The target is the acyl carrier protein from Saccharopolyspora.

Target sequence: MTEAIPREIDARLAEFVRSQWRDDSTLVEVGIDSLTAVRIVVGLLPDDDAEIDAARLGGIRTVGQFRQWLRDLLSEQAGVAR

Starting nanobody, numbered sequentially: EVQLAESGGGLVEPGGSLRLSCAASGRLGIIILMGWGRQAPGKQRELVATIADDGSTYYVDSVKGRFTISRDNAKNTVYLQMNSLKPEDTAVYYCNALPKLPGGTLRLSWGQGTQVTVSS

This is the structural model for those sequences.
């Protein structure tokens, strides 16, 4: 696991979440609704076309789960380009 | 699959205005998010503005108050009105769209880009 991916994810989260968070903070409590989550994903995908499995997003409740989902998503999308 | 056609880029003096347009076509369900990103030379693409199917908007701080995003759902077209342009707005501007596909998958598509140059 490289430091670049986790650092980029945290930078994008900080653009939308102005308060401190922990991995056990809920998405509701930090103000990440489903549309905000989608906007964060769009900001993280610099490459051409990508498919996003929104079913996995629906099961995510905490910031830690969301960060892990983003890491998985970026590894899958960037893995073709890496 | 979605095709995106950007237009409206060009060369403009600082303080000037441009209006970008982007029409989406192809196999379209509801497009939940349309928007614009930009990529300046030597930098990563950054999100500029988005507009959802419910009309809600997001702007990056550096363009708030100067850029206005809008969409025409009947035409599947998104617009970016760019006022008070600065040299730091110089970039290739890319349209994006996020249609909902059957089965609940979302498919992010980016256009080919249109050049905006702000220079005296």

All structures and effects described here were predicted, and none was measured.

## Variant 1

The nanobody received Y58→W, T105→I and L108→I. Y58 had rested against target F16 and R39, T105 against E51, and L108 against V42 and L45, with a backbone hydrogen bond to A50.

Predicted binding improved, making this the baseline. The old contacts survived, I105 added target D53, and I108 added I52 and a backbone bond to D49. More nonpolar contact may have helped, though no mutation was tested alone.

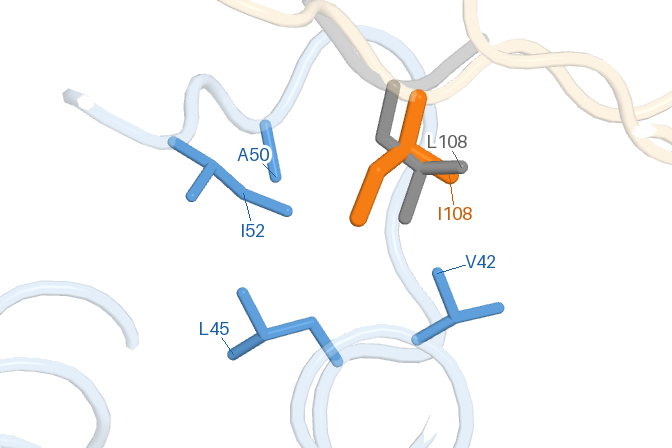
L108→I beside target V42, L45, A50 and I52, with the old side chain gray, the new one orange and the target blue. Here and below, any dashes link polar atoms that lie close in one sampled model; the description keeps to bonds found in a majority of the models.

## Variant 2

S56→N and T57→P altered CDR2, where S56 hydrogen-bonded to target R39 and T57 only grazed it.

This was a better predicted binder and became the baseline. N56 kept the bonds and reached target L35. P57 remained peripheral but may have stiffened the loop.

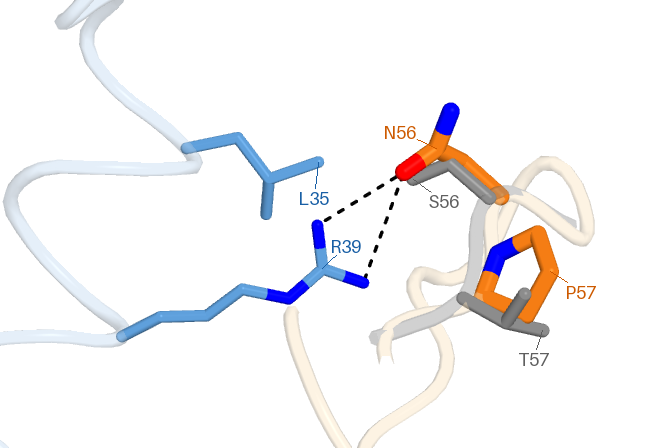
S56→N and T57→P with target L35 and R39.

## Variant 3

N56→L, P57→V and I105→V came together. N56 had engaged target L35 and R39, P57 had brushed R39, and I105 had touched E51 and D53.

Predicted affinity was far lower. L56 retained only the backbone bond to R39, and V105 lost D53. Either loss could have mattered.

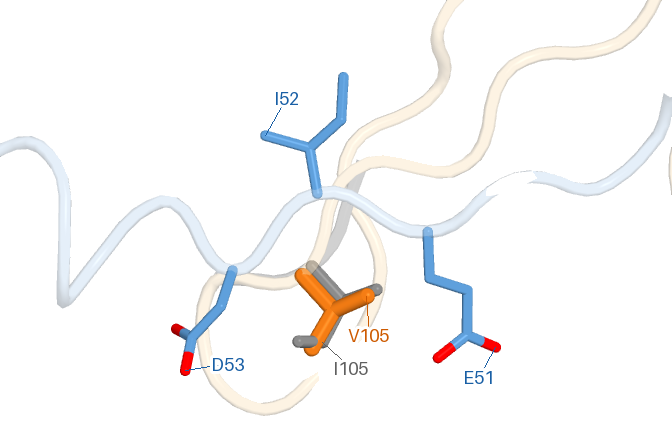
I105→V near target E51, I52 and D53.

## Variant 4

A52→Y replaced a small residue lying against target L35, while I105→V shortened the side chain beside E51 and D53.

By the model, this variant was much less likely to bind. Y52 gained hydrogen bonds to the target backbone at L35 and T36, but binder N56 lost L35 and V105 again lacked D53. The ring may have crowded its neighbor, although the shared valine could also explain the drop.

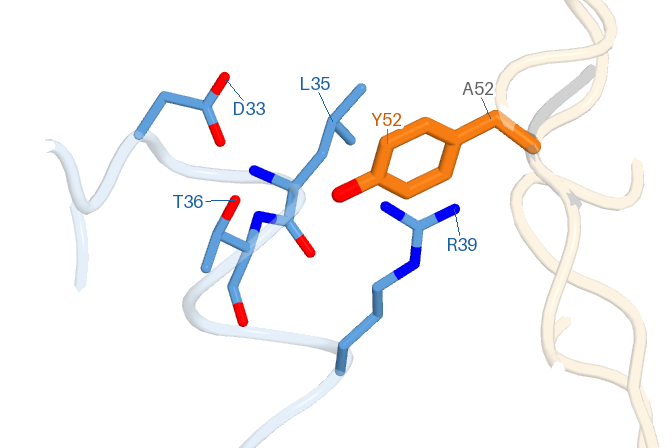
A52→Y among target D33, L35, T36 and R39.

## Variant 5

L98→Y and R107→K changed CDR3. L98 had contacted target V42, while R107 lay along D49 and formed a salt bridge with E51.

Predicted binding was sharply reduced. K107 kept the charge but lost the bridge and D49, perhaps through its shorter reach. Y98 held V42, which binder I108 no longer touched, suggesting crowding.

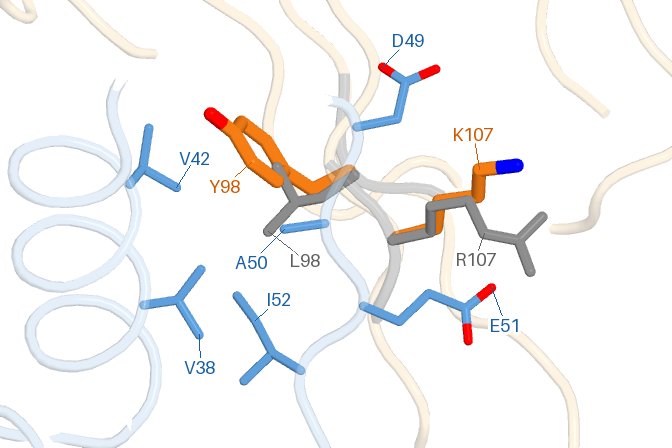
R107→K and L98→Y with target V38, V42 and D49 through I52.

## Variant 6

L33→G and N56→P replaced two partners of target R39, with N56 also touching L35.

The result was a much poorer predicted binder. G33 made no lasting contact, and P56 lost L35 and both hydrogen bonds. New CDR3 contacts with target V38 and L57 apparently could not make up for the weaker hold on R39.

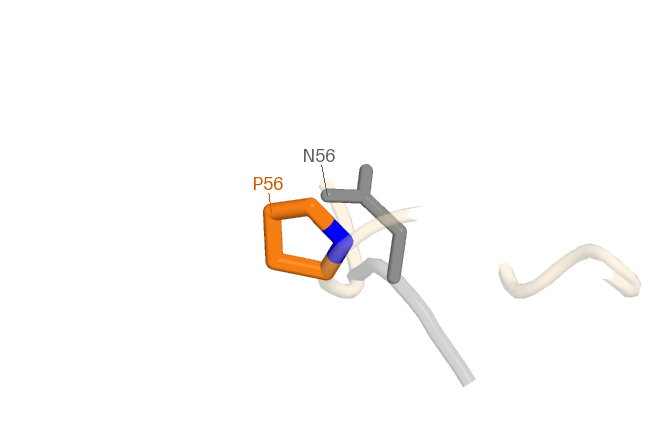
N56→P, with the old binder overlaid on the new pose and no target residue near enough to draw.

## Variant 7

This variant combined I51→W, N56→E and L98→M. I51 had skimmed target R39, N56 had engaged R39 and L35, and L98 had met V42.

Predicted affinity fell. W51 stayed marginal and M98 shifted to target V38, which binder L106 lost. Despite its complementary charge, E56 made only the backbone bond to R39, suggesting that geometry mattered more than charge there.

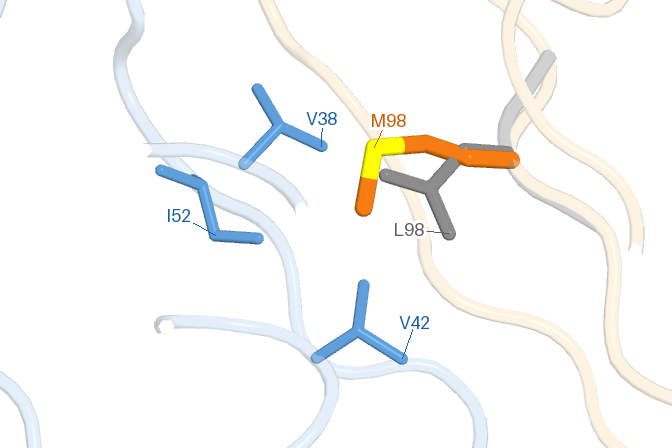
L98→M near target V38, V42 and I52.

## Variant 8

G104→S and I108→L followed. G104 had a backbone bond to target A54. I108 touched V42, L45 and I52 and bonded to the D49 and A50 backbone.

Predicted binding was essentially unchanged, and the baseline stayed. These backbone bonds persisted, and binder L98 picked up the I52 contact that L108 gave up. Either isomer seemed acceptable at 108.

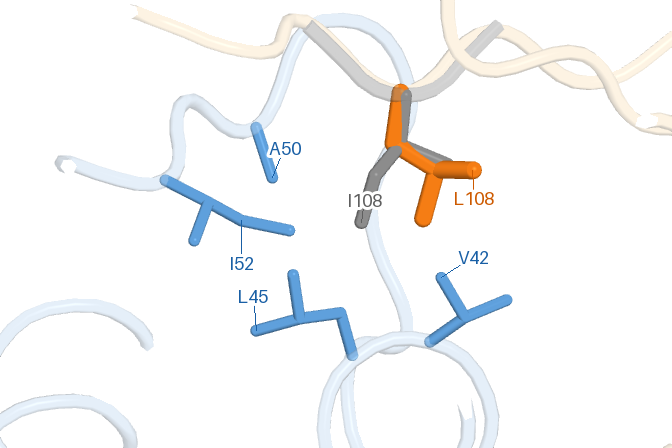
I108→L against target V42, L45, A50 and I52.

## Variant 9

The mutations were T50→N and L106→E. T50 had hydrogen-bonded to target R39, and L106 had nestled against V38 and A54, with a backbone bond to I52.

The model made binding less likely. N50 still bonded to R39, but E106 kept only its backbone bond. A carboxylate probably suited that nonpolar patch poorly.

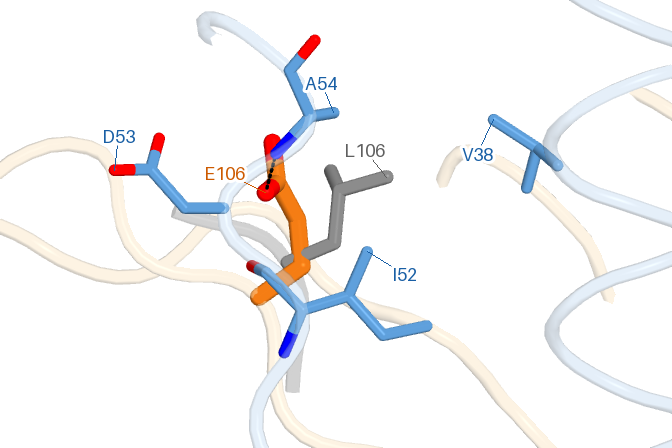
L106→E with target V38, I52, D53 and A54.

## Variant 10

W58→E replaced the ring against target F16 and R39, and L106→K the leucine against V38 and A54.

Predicted affinity dropped steeply. The model found no reliable binding arrangement, so contacts could not explain this. Charging two hydrophobic contact positions was a plausible cause.

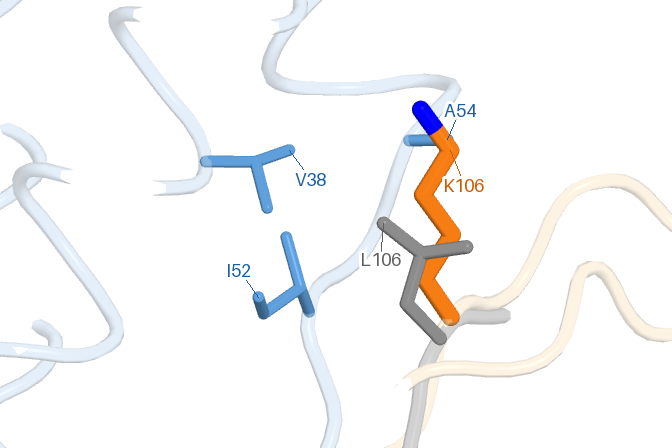
L106→K with target V38, I52 and A54.

## Variant 11

T50→S and W58→F changed two partners of target R39, with W58 also touching F16. L106→D changed the residue against V38 and A54.

This was a far poorer predicted binder. S50 and F58 kept their partners, whereas D106 lost both side-chain contacts and binder G104 lost its bond to A54. Charge at 106 was again the suspect, though it was not isolated.

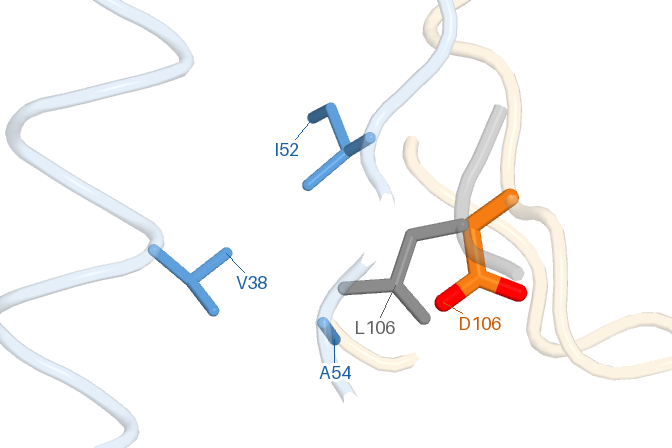
L106→D near target V38, I52 and A54.

## Variant 12

CDR3 received L98→V, G104→F and S109→R. L98 had touched target V42, G104 had bonded to the A54 backbone, and S109 had hardly reached D48 and D49.

Predicted affinity rose, and all three were carried forward. F104 added target A55, and R109 formed salt bridges with both aspartates. V98 made only faint contact, but its smaller size may have let binder I32 and L33 settle against V38.

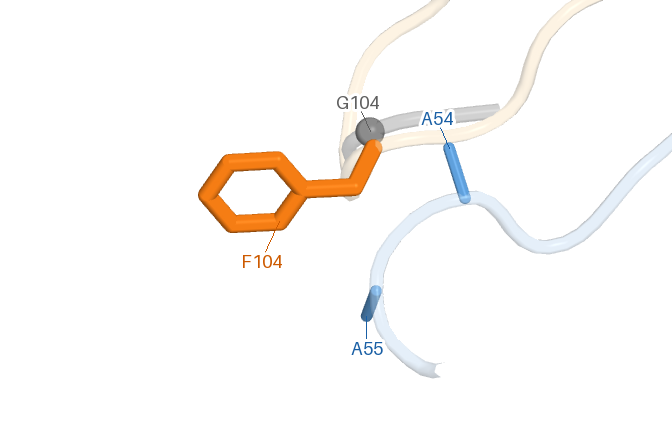
G104→F beside target A54 and A55.

## Variant 13

L33→Q and L106→Y replaced two leucines. The first lay against target L35, V38 and R39, the second against V38 and A54.

Predicted binding was reduced. Q33 only brushed the target, probably being too polar for that surface. Y106 added contact with I52, but binder F104 lost A55.

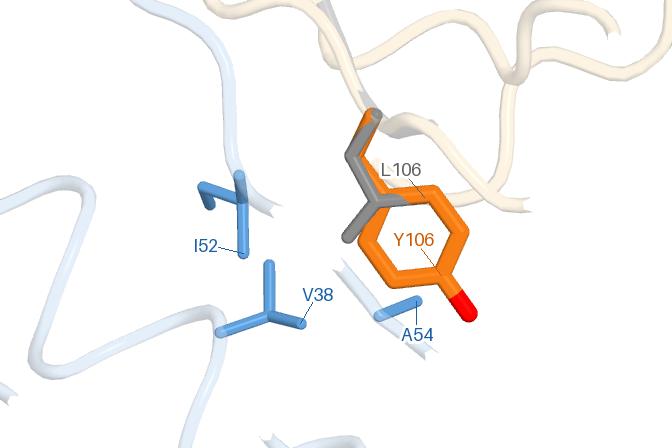
L106→Y with target V38, I52 and A54.

## Variant 14

P99→T changed a residue with no stable target contact, and R109→L one that formed salt bridges with target D48 and D49.

By the model, binding became more likely, so this became the baseline. The bridges disappeared, but L109 still touched D49, whose backbone bond passed from binder I108 to W110. T99 remained out of contact. The exposed bridges may have been worth little, or losing proline may have relaxed the loop.

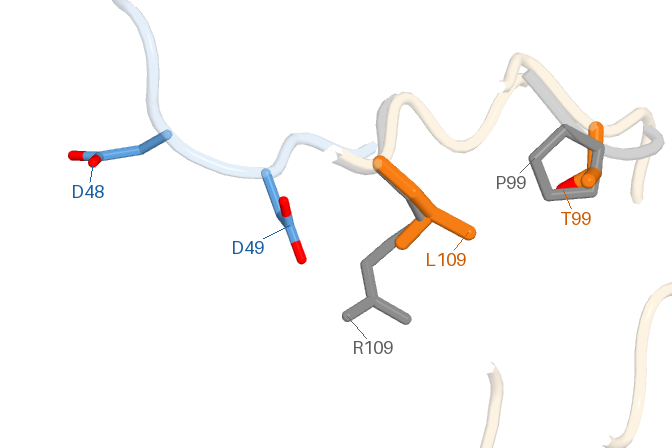
R109→L and P99→T with target D48 and D49.

## Variant 15

L33→F, F104→K and I108→K were combined. L33 had touched target L35, V38 and R39. F104 had met A55 and I108 had met V42, each also making a backbone bond.

Predicted affinity was lower. F33 traded L35 for V42, and K104 kept its predecessor's contacts. K108 gained hydrogen bonds to the target backbone at P46 and D48, but these may not have repaid placing a charge beside V42.

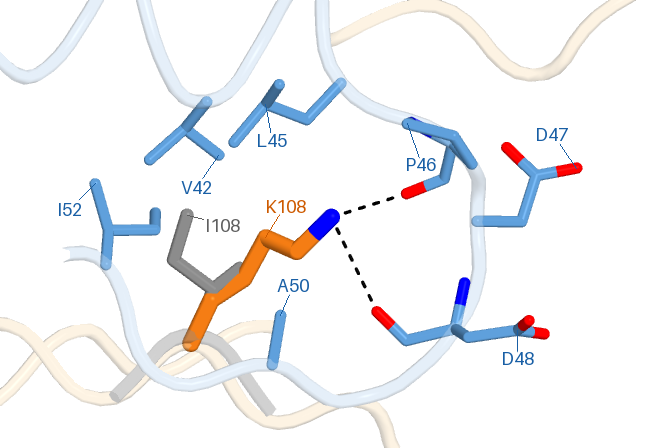
I108→K among target V42, L45 through D48, A50 and I52.

## Variant 16

L33→K altered the contact with target L35, V38 and R39, and I108→W the one with V42.

Predicted binding was greatly reduced, and no dependable pose emerged to show why. Lysine near R39 could have been repelled, and tryptophan may have been too bulky.

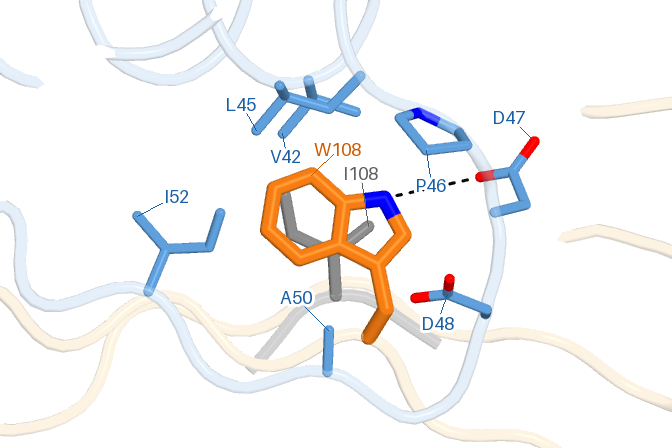
I108→W with target V42, L45 through D48, A50 and I52.

## What the predictions favor

Variant 14 was the best overall and a far better predicted binder than the starting nanobody, although its modelled interface was only moderately certain.

Final sequence: EVQLAESGGGLVEPGGSLRLSCAASGRLGIIILMGWGRQAPGKQRELVATIADDGNPWYVDSVKGRFTISRDNAKNTVYLQMNSLKPEDTAVYYCNAVTKLPGFILRILWGQGTQVTVSS

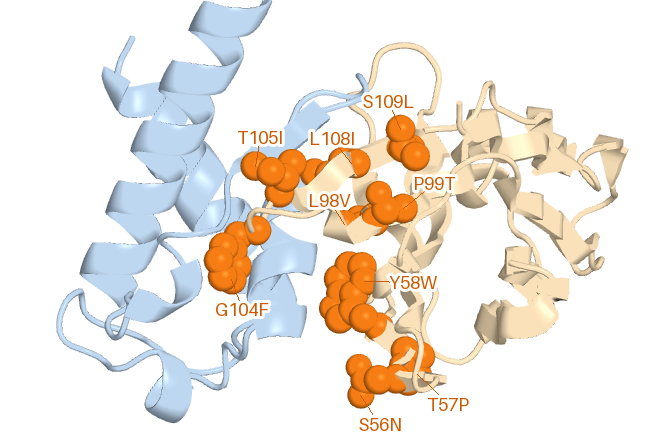
The final complex, with the target pale blue, the binder pale orange and side chains differing from the start as orange spheres.

The predictions favored surrounding target R39 with neutral hydrogen-bonding residues, binder T50 and N56, and an aromatic W58 that also reached F16. Aliphatic side chains suited the nonpolar surface of target L35, V38 and V42: binder L33, a small A52, V98, L106, and isoleucine or leucine at 108.

CDR3 paired with the target backbone at A50, I52 and A54, with binder F104 and I105 adding side-chain contact. Salt bridges from binder R107 to target E51 and binder D61 to target R18 remained, while those at 109 were dispensable.

Mutations always came in groups, so individual assignments stayed tentative. The predictions argued against charge at binder positions 33, 58, 106 and 108, large rings at 52, 98 and 108, shortening I105 or R107, and sacrificing the hydrogen bonds of N56.